Student: The target is a putative chitinase: MVTRYENEWQFKQEKWDSLDELMGHSESEPHNEWIEEKARIKKLSWWDKLVGHHGITSDTNVRHIHPIALIGSFTAPRDLITLEMLRAANPAGEEAHHANILPYLNKYALAYKLEQPKAIAHFLSQVGHESQLRVVEEGLRFSARQMKKTYGCRYHNKVNGYNEQTDSCDFGVLRSKLWTETSHYALNAENLASYVYADRMGNGNEASRDGYRYRGRGMLQVTGKSEYQRFTNVHNQRNPSDIQDFVANPDLLVSSTEYGVESAFVFWFTKTGQGGTKLCEVAKTGSVADVTQMVNGGQNGYADRNTRFQALAALMNIN

The starting minibinder is: SVDDIQVAVIEEQLKKGNTDVESIFKIFMDQVALEYGLSPEQYEKGKKKYRKDFLIDYEILKAQ

Co-folded model of the target and the binder:
Amino acid sequence: MVTRYENEWQFKQEKWDSLDELMGHSESEPHNEWIEEKARIKKLSWWDKLVGHHGITSDTNVRHIHPIALIGSFTAPRDLITLEMLRAANPAGEEAHHANILPYLNKYALAYKLEQPKAIAHFLSQVGHESQLRVVEEGLRFSARQMKKTYGCRYHNKVNGYNEQTDSCDFGVLRSKLWTETSHYALNAENLASYVYADRMGNGNEASRDGYRYRGRGMLQVTGKSEYQRFTNVHNQRNPSDIQDFVANPDLLVSSTEYGVESAFVFWFTKTGQGGTKLCEVAKTGSVADVTQMVNGGQNGYADRNTRFQALAALMNIN
Amino acid sequence: SVDDIQVAVIEEQLKKGNTDVESIFKIFMDQVALEYGLSPEQYEKGKKKYRKDFLIDYEILKAQ
């Protein structure tokens, strides 16, 4: 019975997903997936605060306190981005981490021509909101209820289709296996990612495990096989003396701070909106609302993005 | 979130050696009530709402 119900429901789900995939170059689809990734990043940040606040001792996040990296940062801050700017954009961030990423931020700001003060302020404020300037990989170890809330409906926008009262989709298609096979997916990052990212973003099916293999990594969370391939192509075109294959070696976007940082610049300079407008051009003169719309597909988190931008604007004496 | 409280409470209690699922469920519900200011009516409704997935997460985490 479950198999017959799932197959019939799955057929309808695959039909709708096929239509979305055919429209996969629409400005909305990659943006909605980015919104889902941002929600996961925010939950990870809240989890760290919850653990400390409730006296729970599962702390593992003393990452990158390295005296040599700190020394290196103090010797080279004559470029477009300074430690003071990182403090303004990301006041809760660790100074050792800021020092560690600063050389790469300046290297790639120059290489990708992020040079205008207002555009730099937008870049740092948006990335500060999205990842707190961290180079991380997404965690997909969700509780049974949270995975259903986040992934219960196949669609671009995680929150608009799922009805928690009825466990149904107001729009989009229900991922019924999250209910019929809950124990297989709950608190299991590989199984969940392989399922919910299957056949999307250039990934193969669930059995391929591509959804887990190409999970979000880097400072702006490169997600999906197509985006890893895009980063590979852009990186190699711009760095012919440093050829890489991030599709073959996706962990490099976390194990290498440099590539994790570069991936945010590739996102920034390749992101387009309606009518082919470019994020990097809009950011030269646009408002926080305009830039947020292109990064987020809506205004989610606007207040925090604006607070970070205003702090940078005050420091950098821009409007 | 309620979901983050659920996982945190189960993991903490299991680490302490408590495997009494009813005791752990009560600790979870009491923490939710504190953080969200639940009325007695909301508390009882919450017990029904959260019970099924709580038990699933408990069994998964216990097996680990």
């Amino acid at each position: 019975m479950v198999t017959r119900y799932e197959n019939e429901w799955q057929f309808k789900q695959e039909k709708w997903d096929s239509l979305d995939e055919l429209m996969g170059h629409s400005e909305s689809e990659p943006h909605n997936e980015w919104i889902e990734e941002k929600a996961r990043i925010k939950k990870l940040s809240w989890w760290d605060k919850l653990v400390g606040h409730h006296g729970i001792t599962s702390d593992t996040n003393v990452r990158h306190i390295h005296p040599i990296a700190l020394i290196g940062s103090f010797t080279a801050p004559r470029d477009l981005i300074t430690l003071e700017m990182l403090r303004a954009a990301n006041p809760a961030g660790e100074e050792a981490h800021h020092a560690n990423i600063l050389p790469y931020l300046n290297k790639y700001a120059l290489a990708y021509k992020l040079e205008q003060p207002k555009a730099i302020a937008h870049f740092l404020s948006q990335v500060g909101h999205e990842s707190q300037l961290r180079v991380v990989e997404e965690g997909l170890r969700f509780s049974a209820r949270q995975m259903k809330k986040t992934y219960g409906c196949r669609y671009h926008n995680k929150v608009n289709g799922y009805n928690e009262q009825t466990d149904s989709c107001d729009f989009g298609v229900l991922r019924s296996k999250l209910w019929t096979e809950t124990s297989h997916y709950a608190l299991n990052a590989e199984n969940l990612a392989s399922y919910v990212y299957a056949d999307r973003m250039g990934n193969g099916n669930e059995a391929s495990r591509d959804g887990y293999r190409y999970r979000g990594r880097g400072m702006l969370q490169v997600t999906g096989k197509s985006e890893y391939q895009r980063f590979t192509n852009v990186h190699n075109q711009r760095n012919p003396s440093d050829i890489q294959d991030f599709v073959a070696n996706p962990d490099l976007l976390v194990s290498s701070t440099e590539y994790g940082v570069e991936s945010a610049f590739v996102f920034w300079f390749t992101k387009t909106g309606q009518g082919g407008t470019k994020l990097c051009e809009v950011a030269k003169t646009g408002s926080v609302a305009d830039v947020t719309q292109m990064v987020n597909g809506g205004q989610n988190g606007y207040a925090d993005r604006n607070t970070r931008f205003q702090a940078l604007a005050a420091l950098m004496n821009i409007n | 979130s309620v979901d983050d409280i659920q996982v945190a409470v189960i993991e903490e209690q299991l680490k302490k050696g408590n495997t009494d699922v009813e005791s752990i469920f009560k600790i979870f519900m009491d923490q939710v009530a504190l953080e969200y200011g639940l009325s007695p009516e909301q508390y009882e409704k919450g017990k029904k709402k959260y019970r099924k997935d709580f038990l699933i997460d408990y069994e998964i985490l216990k097996a680990q």

All structures and binding outcomes here are computed predictions, not measurements.

What do the binder swaps D3F and E11R do?

Tutor: Loop residue D3 and E11 in helix 1 have no assignable contacts, since the starting binder cannot be placed reliably. The mutant comes out behind in the prediction, so the start remains the running best. Its placement is also uncertain, leaving the result unexplained.

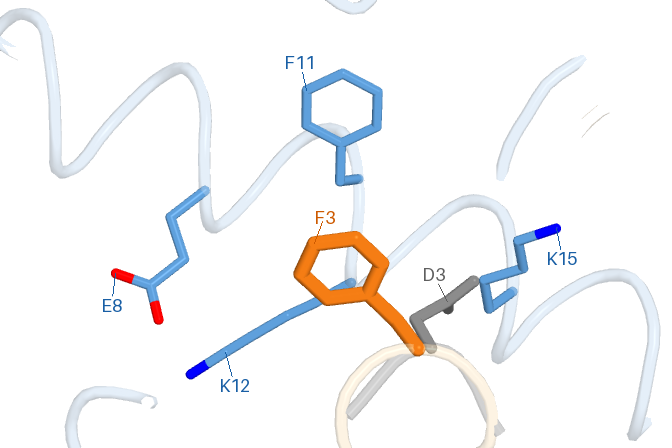
Binder swap D3F near target E8, F11, K12 and K15, with the old side chain gray, the new one orange and target residues blue. The close-ups each come from a single predicted structure, whose polar contacts are dashed; the text counts only contacts that most of the models share.

Student: What about I5L in helix 1 with Q31K in helix 2?

Tutor: Again, neither old residue has a known partner. The pair is predicted to boost binding and becomes the running best. Neither L5 nor K31 touches the target consistently, so their contacts don't explain the gain.

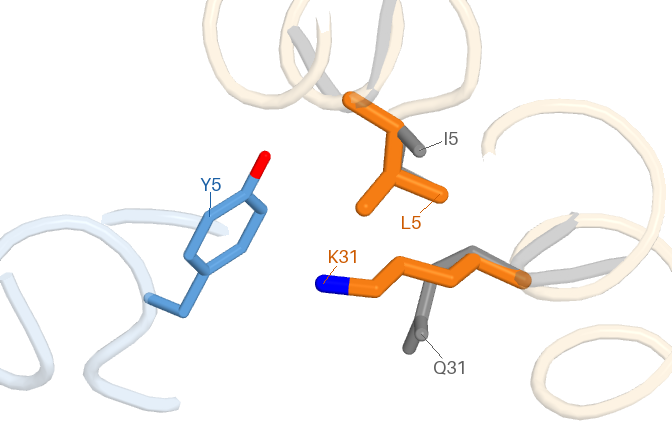
Binder swaps I5L and Q31K, with target Y5.

Student: And E12K in helix 1 with V21F in helix 2?

Tutor: Neither position has a lasting target contact. This mutant is strongly favored by the calculation and is carried forward. The new side chains find no steady partners either, but the binder shifts, losing contacts from its Q6 and D53 to target R145 and from its K49 to target E164. The benefit may be indirect, perhaps through how the helices sit together.

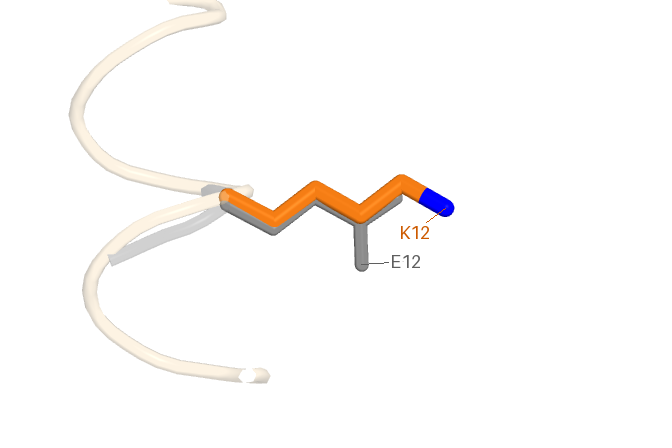
Binder swap E12K, with no target residue near enough to show.

Student: How do Y50L and L61Y, both in helix 3, fare?

Tutor: Y50 hydrogen-bonds to target S18 and rests against L22 and R145, while L61 meets target L187. The swaps are predicted to diminish binding sharply and are dropped. Y61 still reaches L187, but L50 keeps only R145, and binder V7 leaves target S143 as the pose moves. Losing tyrosine's reach and hydroxyl may contribute.

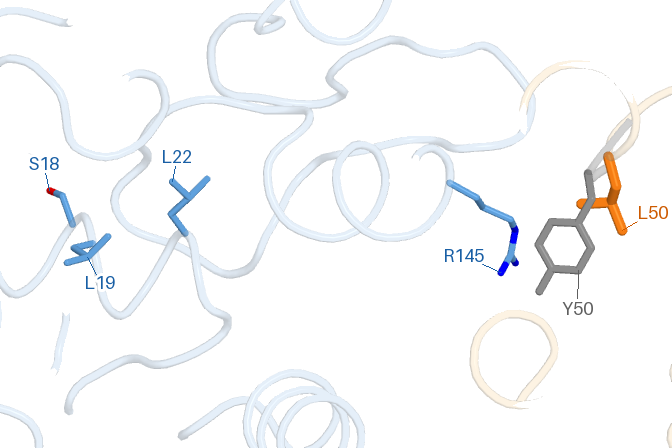
Binder swap Y50L, with target S18, L19, L22 and R145.

Student: What if helix 3 takes D53P and D57Q?

Tutor: D53 touches target A144 and forms a salt bridge with K148. D57 lies against target S143 and L187 and hydrogen-bonds to the A144 backbone. The mutant comes out far behind in the prediction and is discarded. It has no dependable placement. Proline probably disturbs the helix, and both swaps remove negative charge beside a positive patch.

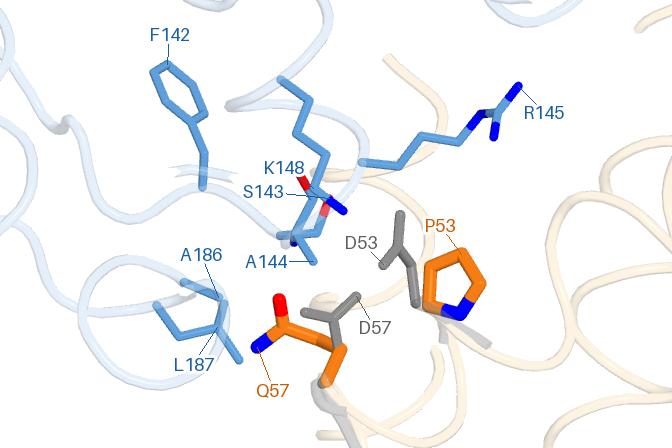
Binder swaps D53P and D57Q, with target residues including S143, A144, K148 and L187.

Student: What happens with V7Y and I56L?

Tutor: V7 in helix 1 contacts target S143, and I56 in helix 3 sits against target T182 and S183. The calculation strongly disfavors the pair, so the running best stands. The binder can no longer be positioned with confidence. Tyrosine may be too bulky, or leucine's different branching may fit poorly.

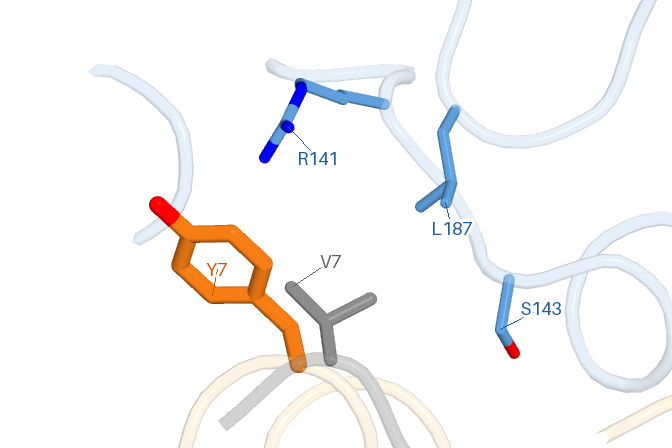
Binder swap V7Y, with target R141, S143 and L187.

Student: And E11W with L61V?

Tutor: E11 now forms a salt bridge with target R141, and L61 leans on target L187. Predicted binding is greatly diminished, and neither swap stays. W11 has no regular partner, V61 only grazes L187, and the shifted binder loses its V7 contact with target S143. Giving up a charge pair and shortening a hydrophobic side chain could both matter.

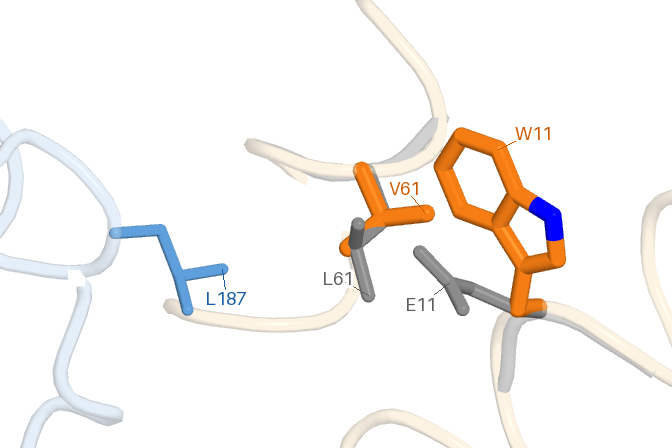
Binder swaps E11W and L61V, with target L187.

Student: How about K45M and D53H in helix 3?

Tutor: K45 only brushes target E21 and L22, while D53 has its contacts with target A144 and K148. This mutant is disfavored by the calculation and set aside. In a different pose, M45 has no stable contact, while H53 touches target A144 and R145 and hydrogen-bonds to K148. That bond may be a poor substitute for the salt bridge.

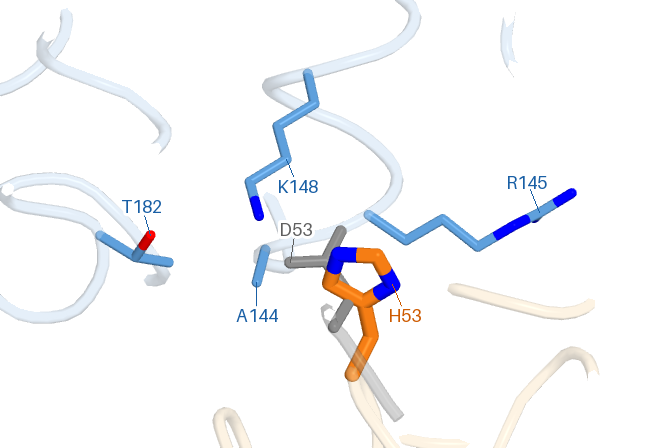
Binder swap D53H, with target A144, R145, K148 and T182.

Student: What do Q6M and K49L do?

Tutor: Q6 in helix 1 skims target S143 and R145. K49 in helix 3 lies against target E164 and hydrogen-bonds to its backbone. The pair comes out behind in the prediction and is not kept. M6 settles on target R145, and L49 on E21 and L22. The shifted binder gains contacts with target S18 and K15, but its Q64 loses a hydrogen bond to target R141. The new contacts apparently don't repay the lost polar ones.

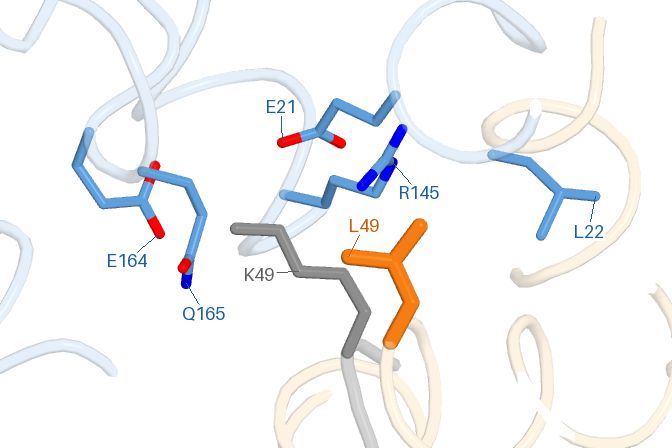
Binder swap K49L, with target E21, L22, R145, E164 and Q165.

Student: And Y50V with I60N?

Tutor: Y50 touches target S18, L22 and R145, and I60, also in helix 3, covers target A186 and L187. The prediction puts this mutant far behind, leaving the running best unchanged. V50 retains only R145, and N60 hydrogen-bonds to the target backbone at S183 and A186. Binder D3 gains a bond to target S143 as V7 leaves it. Shrinking Y50 may again be costly, as may placing a polar group on a hydrophobic patch.

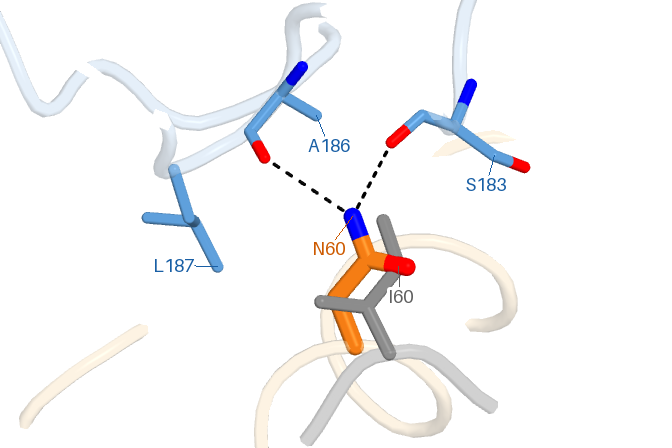
Binder swap I60N, with target S183, A186 and L187.

Student: What about L38Y and D57K?

Tutor: Loop residue L38 contacts target L22, and D57 engages target S143, A144 and L187. These swaps are heavily disfavored by the calculation and dropped. No reliable pose emerges. Lysine cannot accept aspartate's backbone hydrogen bond and may be repelled by target R145, though L38Y could also contribute.

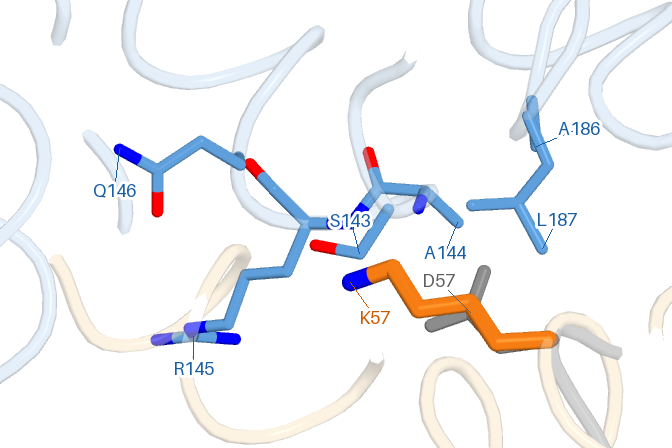
Binder swap D57K, with target residues including S143, A144, R145 and L187.

Student: How do L14F in helix 1 and S23E in helix 2 fare?

Tutor: Neither old residue holds a target contact. The mutant comes out ahead in the prediction and becomes the running best. F14 and E23 also lack steady partners, but the pose adjusts: binder D4 packs against target S143, binder Q6 against R145, and binder Y50 hydrogen-bonds to target E164. The swaps probably help indirectly.

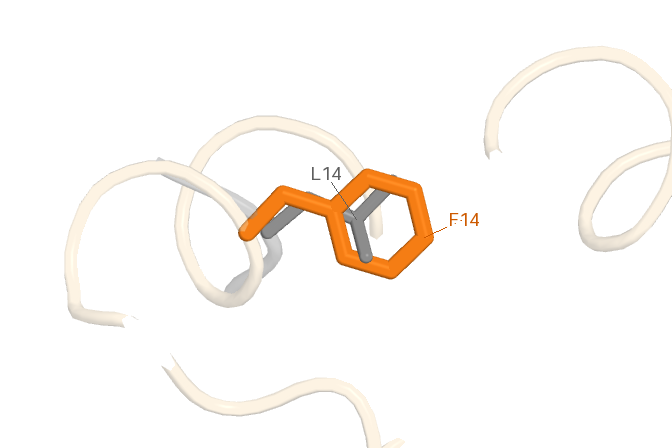
Binder swap L14F, with no target residue close enough to show.

Student: What happens with D4E and L34P?

Tutor: Loop residue D4 hydrogen-bonds to both side chain and backbone of target S143 and touches Q146. L34 in helix 2 has no regular partner. The pair is predicted to diminish binding greatly and is discarded. The binder sits differently, with neither new residue engaged. Glutamate may be too long for those bonds, and proline may distort helix 2.

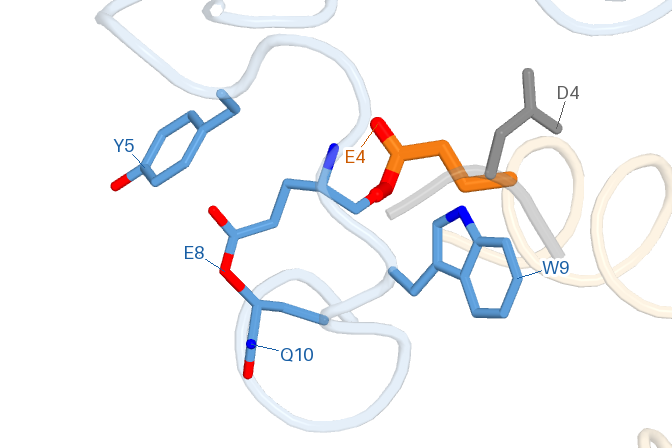
Binder swap D4E, with target Y5, E8, W9 and Q10.

Student: And L34V with E35Q?

Tutor: L34 is unengaged, while its neighbor E35 forms salt bridges with target R145 and K149. The mutant comes out about level in the prediction, so the running best stays. The pose shifts and neither new residue keeps a target contact, suggesting those bridges are dispensable.

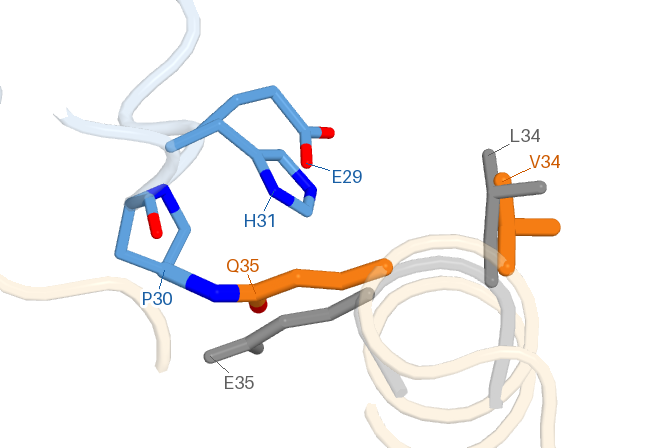
Binder swaps L34V and E35Q, with target E29, P30 and H31.

Student: Which design is best overall?

Tutor: The one carrying I5L, Q31K, E12K, V21F, L14F and S23E. It comes out far ahead of the start in the prediction, with a confidently modelled interface: SVDDLQVAVIEKQFKKGNTDFEEIFKIFMDKVALEYGLSPEQYEKGKKKYRKDFLIDYEILKAQ

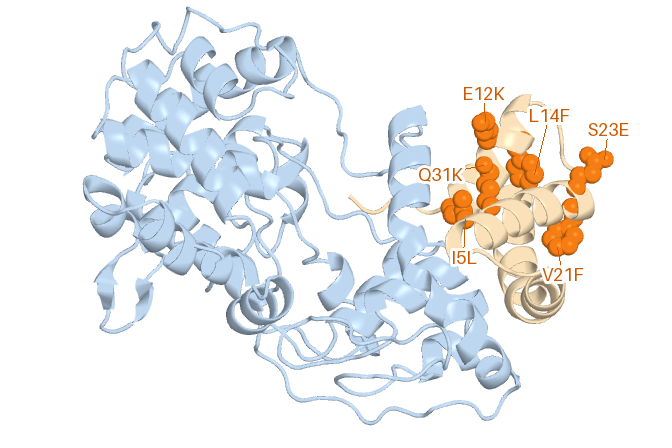
The final complex, with the target pale blue, the binder pale orange and side chains that differ from the start as orange spheres.

Student: What does this target want from a binder?

Tutor: The predictions favor an interface centered on binder helix 3. Hydrophobic I56, I60 and L61 cover target T182, S183, A186 and L187. Acidic D53 and D57 meet target K148 and the A144 backbone, and Y50 offers a ring to target R145 and a hydrogen bond to E164. Around them, polar binder residues add bonds: D4 and Q6 to target S143, Y36 to E164, K49 to D167 and Q64 to R141.

The calculation disfavors mutants that put proline in helices, replace those aspartates, shrink Y50 or L61, or make I60 polar, although paired swaps leave individual blame uncertain. Every retained swap lacks steady target contact, so the predictions favor preserving the binding face while varying positions away from it.